Interviewer: The target is a DUF2267 domain-containing protein from a Bacteroidota bacterium: MQAFSSKPLTMINAFEKHCQEANRFIKNLAMQLGTPDDTDHAVRVLRCVFIALRRTLIPDESLHIISQLPLVLKGIYVDGWDINEPLCEAQTFDEFLFDIRNNTETSAGSDFANDELARKKITVIFNALKEFVSEGELDHVRDDLPKEIAELV

The starting nanobody, numbered sequentially along its chain, is: QVQLQESGGGLVQAGGSLRLSCAASGNILSIERGGWYRQAPGKEREFVAGITWDGSTYYADSVKGRFTISRDNAKNTVYLQMNSLKPEDTAVYYCAVGVLGADNPRRYQIYWGQGTQVTVSS

The two are predicted to dock like this:
Amino acid sequence: MQAFSSKPLTMINAFEKHCQEANRFIKNLAMQLGTPDDTDHAVRVLRCVFIALRRTLIPDESLHIISQLPLVLKGIYVDGWDINEPLCEAQTFDEFLFDIRNNTETSAGSDFANDELARKKITVIFNALKEFVSEGELDHVRDDLPKEIAELV
Amino acid sequence: QVQLQESGGGLVQAGGSLRLSCAASGNILSIERGGWYRQAPGKEREFVAGITWDGSTYYADSVKGRFTISRDNAKNTVYLQMNSLKPEDTAVYYCAVGVLGADNPRRYQIYWGQGTQVTVSS
């Protein structure tokens, strides 16, 4: 008895393809973070940077980023978002990092504990976003960010 | 303008307790975020504890179960209760607060304290 892989694009098949794309992205991200076997860490770092980013950017800019992300990554960006939560007015990298460390993710203090390593991790995330987010949109993001953070994009 | 006054540091024997306070003064509607950080000689500054706007608390693994962060919004103060202190806890402790001012109630600004020394002797 054989399972057929004839694949009309049903709703279930479409979900599988989105998950495969996200898994590939996360595996590549783990390698770029220097921990290729730790994909859980890669997801946590990505999510923490997304939370800090959406709390720093105006909401319209976040929606422009989201529109270009793969479906699963859109979900990671918006997960748990309370639009009424006050945003962070970060002006320096240290203030951006404060917001990452002091967010609702239980591991953020440990994952970003070292300042030098944290800067490298954040830079890896911003570089990885270039796979999906157009340079024109990244220019808008840089314009909306404080100079020290924009330099990492 | 917001200023932070840290207090409560000092010398304590291992197994003892200290309570750090970080009082904010100035144009403050509320404290939205509070955090404590520490830096031992020759090491990078590291996260110790944080508290968010909804009262959720977060701790570094090395201090879980021994340290408690809290806040009193009426006094614009963030606290760190440190119990069962170890020589390894010796460091300069810094508070940081995200403050919501009346002039921009949708964005908080971050202020850092100047640090207070905690020394734990064996």

All structures and binding outcomes here come from computation, not measurement.

What does T52->H + G98->D + I110->Y do to the binder?

Designer: The predicted effect is strongly negative. Binder I110 originally rests against target E95 and F98, and binder G98 grazes that same ring. The variant has no reliable pose, but an aspartate beside an aromatic ring and an acid seems unfavorable, and tyrosine may crowd the spot.

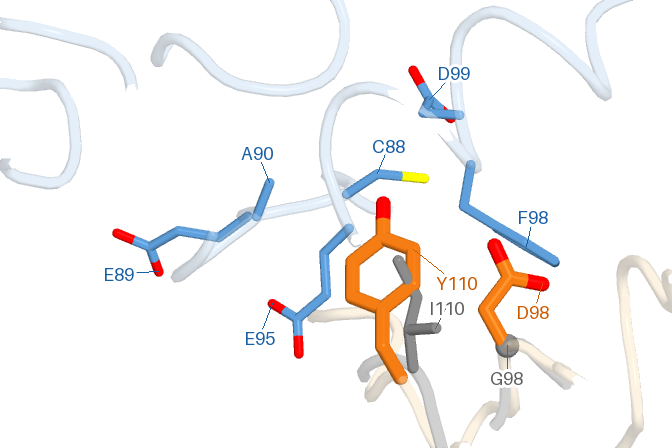
Binder I110->Y and G98->D near target E95 and F98, with old side chains gray, new ones orange and target residues blue. These views use one predicted model apiece and draw its polar contacts as dashes; the discussion ignores those that don't recur across predictions.

Interviewer: What about R33->H + I51->S + Y58->L?

Designer: The predicted effect is negative. Binder H33 hydrogen-bonds to target N103 but lacks arginine's salt bridge to target E85. Binder L58 touches target N102 and T106, where tyrosine covered N103, T104 and T106, while binder position 51 still only brushes N102. The losses, which include binder G34's backbone bond to target N102, apparently outweigh new salt bridges from binder R45.

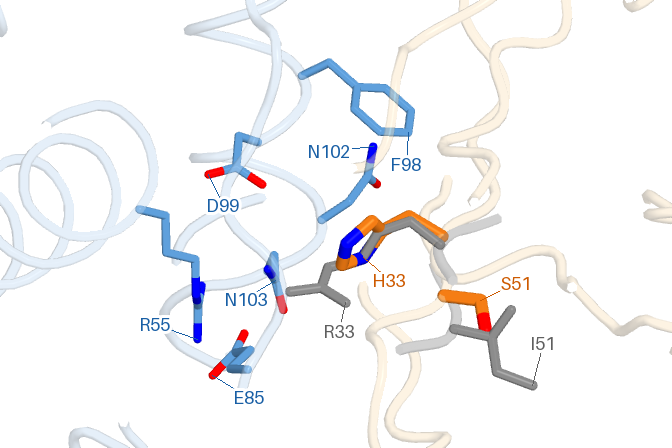
Binder R33->H and I51->S near target E85, N102 and N103.

Interviewer: And V97->W + Y108->V?

Designer: This pair has a negative predicted effect. Binder Y108, in CDR3, lies along target P86, L87 and C88, pairs its backbone with L87 and E89, and hydrogen-bonds to D99. Valine lacks that reach, and tryptophan adds bulk where binder V97 hardly meets the target. With the variant's placement uncertain, either could be responsible.

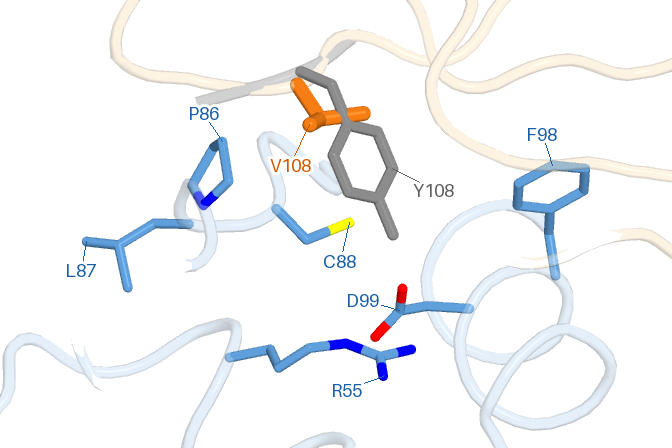
Binder Y108->V near target P86, L87, C88 and D99.

Interviewer: How does G35->N + Y58->L + I110->S fare?

Designer: It comes out strongly negative in the prediction, with no dependable pose. Binder G35 sits close to target F98 and N102, perhaps leaving little room for asparagine. Serine would also remove much of the nonpolar surface that binder I110 offers target F98.

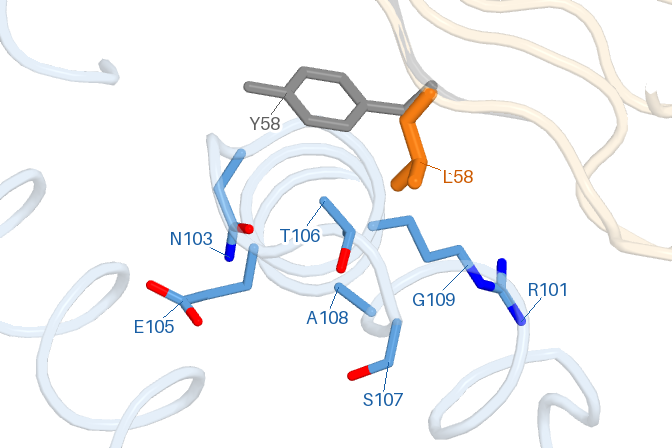
Binder Y58->L, overlaid on the earlier pose, near target N103 and T106.

Interviewer: What happens with G35->K + R107->M?

Designer: The predicted effect is again strongly negative. Binder R107 hydrogen-bonds to the backbone of target T56 and C88, which a methionine side chain cannot do in the same way. Lysine may also be too large for binder position 35, though there is no trustworthy pose to confirm this.

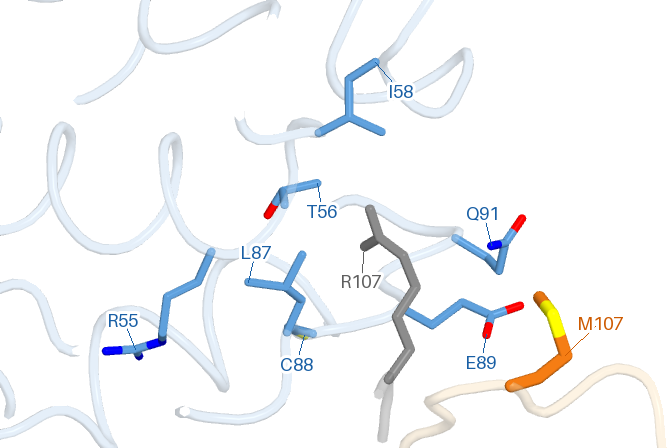
Binder R107->M, overlaid on the earlier pose, near target T56, C88 and E89.

Interviewer: And R107->V + Y108->K?

Designer: That has a large negative predicted effect, and the binding geometry is unresolved. Both original residues lie against the target's loop around L87. Shortening one and replacing the other's ring with a flexible, charged chain plausibly loosens that fit.

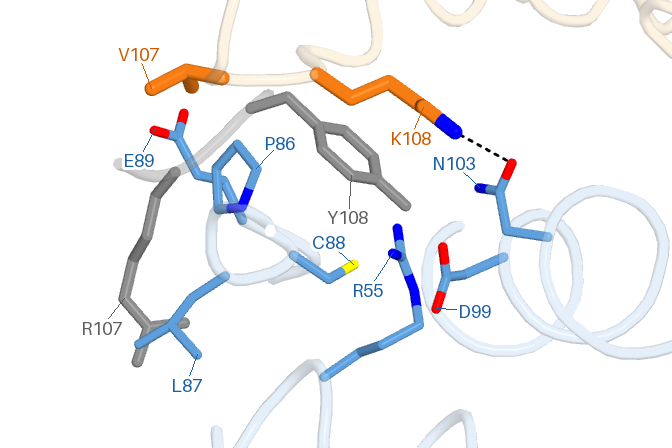
Binder R107->V and Y108->K near target L87, E89 and D99.

Interviewer: What does W53->L + Y108->P give?

Designer: A strongly negative predicted effect, without a settled pose. Proline has no backbone NH, so it probably disrupts the pairing of binder position 108 with target L87 and E89. Leucine may also forfeit binder W53's contact with target E85.

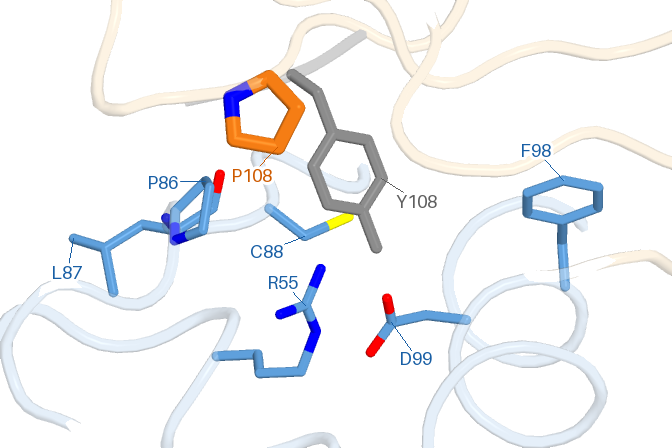
Binder Y108->P near target P86, L87 and C88.

Interviewer: How about T52->I + Y58->Q?

Designer: The predicted effect is positive, so this replaces the starting design as the template. In CDR2, binder T52 only skimmed the target, whereas isoleucine packs against target N102, N103 and T104. Binder Q58 trades some of tyrosine's packing for hydrogen bonds to the backbone of target N103, E105, A108 and G109. A flexible amide seems suited to this exposed backbone, although either change could drive the gain. Binder G34 and R107 each lose a hydrogen bond.

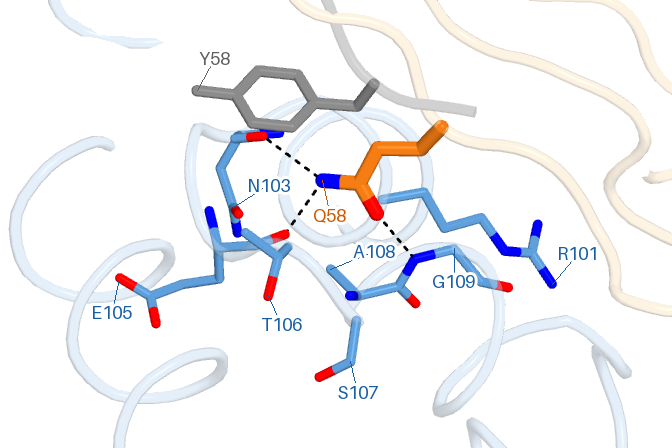
Binder Y58->Q near target N103, E105, A108 and G109.

Interviewer: What follows from Q58->K + R106->K?

Designer: Against the new template, the predicted effect is negative. Binder K58 touches target R101 but keeps just the backbone bond to target N103. Lysine's side chain only donates hydrogen bonds, while glutamine's also accepts them, which may matter here. Binder K106 preserves the backbone pairing with target L87, making position 58 the likelier cause.

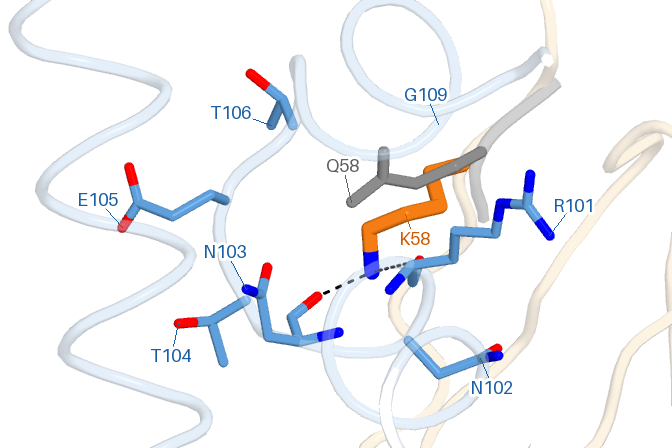
Binder Q58->K near target R101, N103 and E105.

Interviewer: And G101->R + A102->P + R107->Y?

Designer: This trial's predicted effect is positive, and all three changes enter the template. Binder Y107 lies against target L87 and E89 as arginine did, giving up a salt bridge that arginine made to E89 in the previous template. Binder positions 101 and 102 make no consistent contact before or after. The contacts do not explain the gain, though proline might stiffen CDR3.

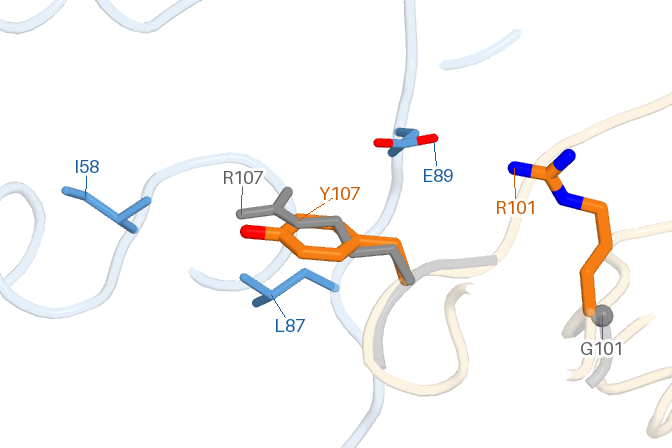
Binder R107->Y and G101->R, with target I58, L87 and E89.

Interviewer: What about R33->K + R106->L + Y108->R?

Designer: Their predicted effect is strongly negative. In the template, binder R33 forms salt bridges with target E85 and D99 and bonds to the backbone of N102. Lysine keeps the charge but may not reproduce that network, and arginine may fit the target's loop less well than binder Y108. The variant cannot be placed with confidence.

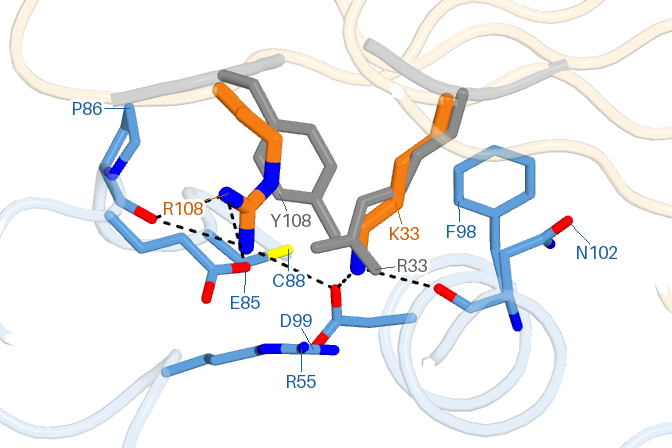
Binder Y108->R and R33->K near target R55, E85 and D99.

Interviewer: How does R33->N + G50->Q + R106->N + Y107->F do?

Designer: Strongly negative is the prediction, with no clear pose. Asparagine cannot supply binder R33's salt bridges, and glutamine adds bulk where binder G50 approaches target N102. Removing two arginines could also weaken attraction to this acidic surface.

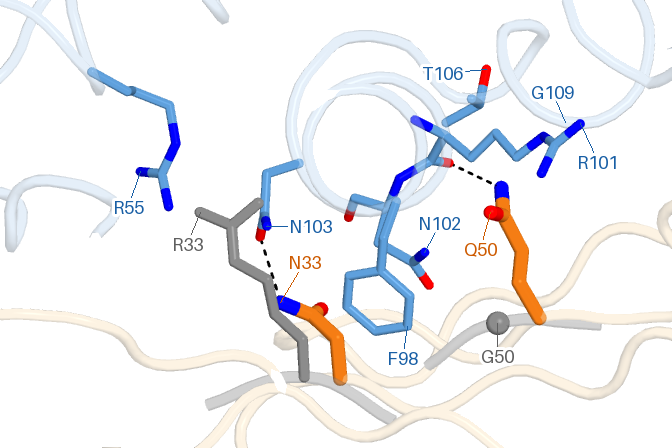
Binder R33->N and G50->Q near target F98, N102 and N103.

Interviewer: And I51->F + G98->V + Q109->H + I110->V?

Designer: The predicted effect is strongly positive, and this becomes the template. Binder V98 packs against target F98, which glycine scarcely reached. Binder V110 retains its packing with target E95 and F98 and adds a backbone hydrogen bond to E95. Binder H109 keeps the bond to target E89 and also touches A90. Target N102 gains bonds from binder R33 and the backbones of binder F51 and G34, while losing one from binder Y37. Binder R33 also lets go of target E85 and F98. A snugger fit around target F98 and N102 is a plausible reason, but no single change is isolated.

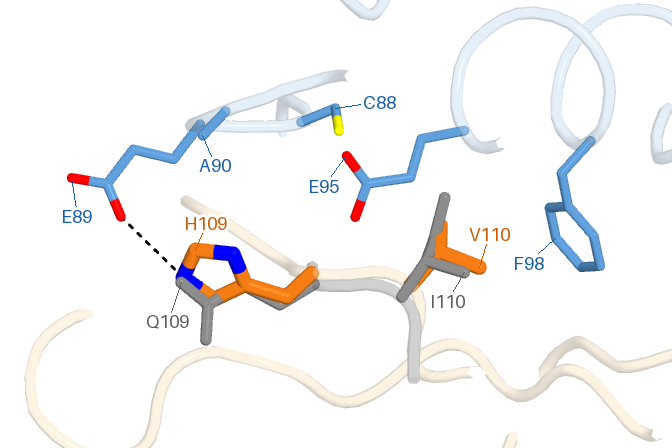
Binder I110->V and Q109->H near target E89, A90, E95 and F98.

Interviewer: What does G35->I + L100->V + Y107->E do?

Designer: It has a strongly negative predicted effect and leaves the pose uncertain. Glutamate would put a negative charge beside target E89, and valine may fall short of target P86, which binder L100 touches. Isoleucine, like asparagine and lysine, may overfill binder position 35.

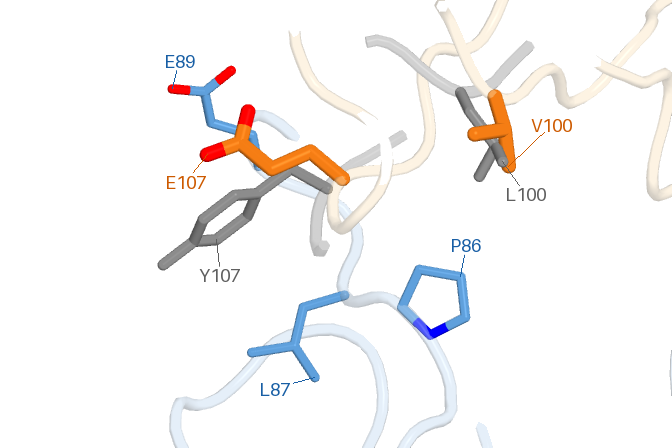
Binder Y107->E and L100->V, overlaid on the template's pose, near target P86, L87 and E89.

Interviewer: And V98->L + Y108->T?

Designer: Here the predicted effect is strongly negative. Binder T108 keeps the backbone pairing with target L87 and E89, but loses tyrosine's packing against L87 and C88 and its bond to D99. That suggests the side chain matters beyond the pairing. Binder L98 still meets target F98, yet its extra size could contribute, and binder R33 and G34 each lose a bond to target N102.

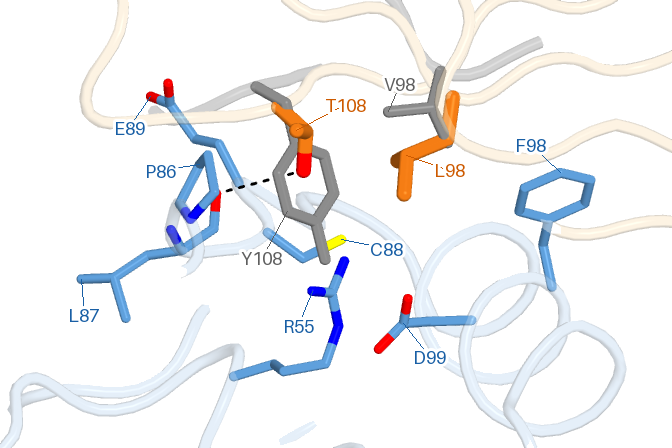
Binder Y108->T and V98->L near target L87, C88, F98 and D99.

Interviewer: What comes of G34->S + I52->S + Y107->Q + Y108->D?

Designer: A large negative predicted effect, with no credible placement. The changes remove both rings lying along the target's L87 loop and shrink binder I52, probably costing packing in both places. Binder D108 might also repel target D99.

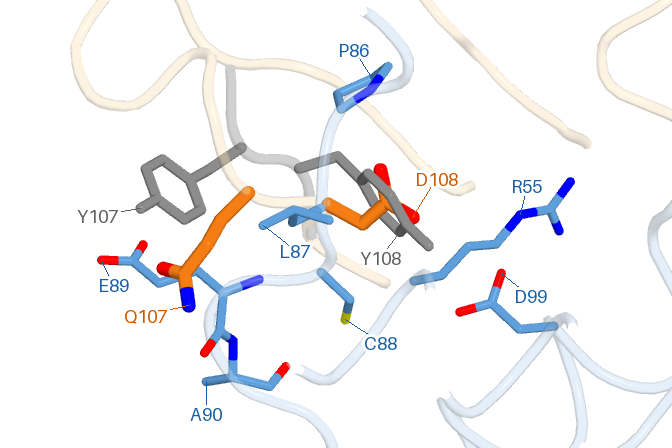
Binder Y108->D and Y107->Q, overlaid on the template's pose, near target L87, E89 and D99.

Interviewer: How about F51->Y + Y107->W?

Designer: The predicted effect is strongly negative, although both residues stay aromatic. Binder F51 bonds to target N102 through its backbone, and binder Y107 rests on target L87 and E89. Larger side chains may fit poorly, but without a reliable pose the contacts leave this unexplained.

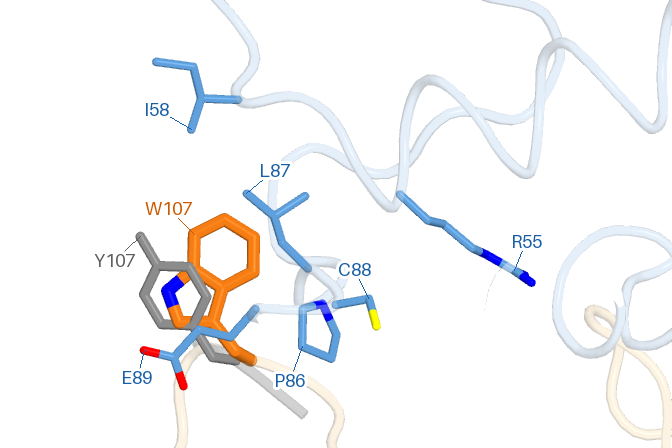
Binder Y107->W near target I58, L87 and E89.

Interviewer: Which design is best overall?

Designer: The current template, predicted to be far better than the start. It carries I51->F + T52->I + Y58->Q + G98->V + G101->R + A102->P + R107->Y + Q109->H + I110->V, and its interface is modelled with confidence.

Its sequence is: QVQLQESGGGLVQAGGSLRLSCAASGNILSIERGGWYRQAPGKEREFVAGFIWDGSTQYADSVKGRFTISRDNAKNTVYLQMNSLKPEDTAVYYCAVVVLRPDNPRYYHVYWGQGTQVTVSS

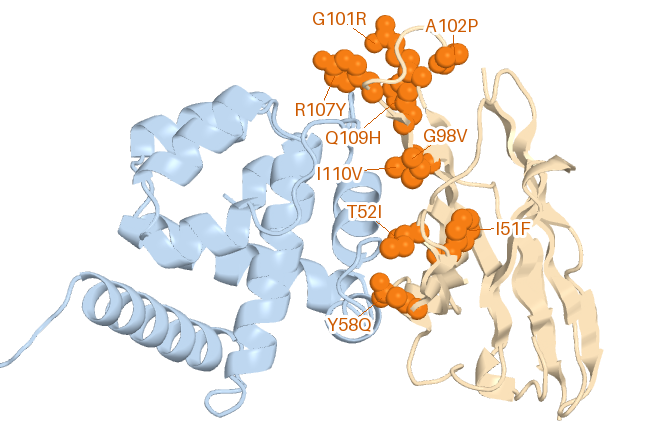
The whole complex, with the target pale blue, the binder pale orange and side chains that differ from the start as orange spheres.

Interviewer: What does this target want from a binder?

Designer: The predictions favor holding three neighboring patches. Target F98, on a helix, suits a nonpolar surround of binder Y37, A96 and W112, with compact valines at 98 and 110.

The target's loop from P86 to A90 suits backbone pairing with binder positions 106 and 108, flanked by binder L100, Y107 and H109. Tyrosine is favored at 108, where it both packs and reaches target D99.

The target's stretch from D99 to G109 suits hydrogen bonding. Binder R33 links target D99 and N102, the backbones of binder G34 and F51 hold N102, and binder Q58 bonds to the target's backbone, with binder I52 packing alongside.

The predictions argue against replacing binder R33 or Y108, enlarging binder G35, or placing acids at binder positions 98, 107 or 108. Because every trial combines changes, these preferences for individual positions remain inferences.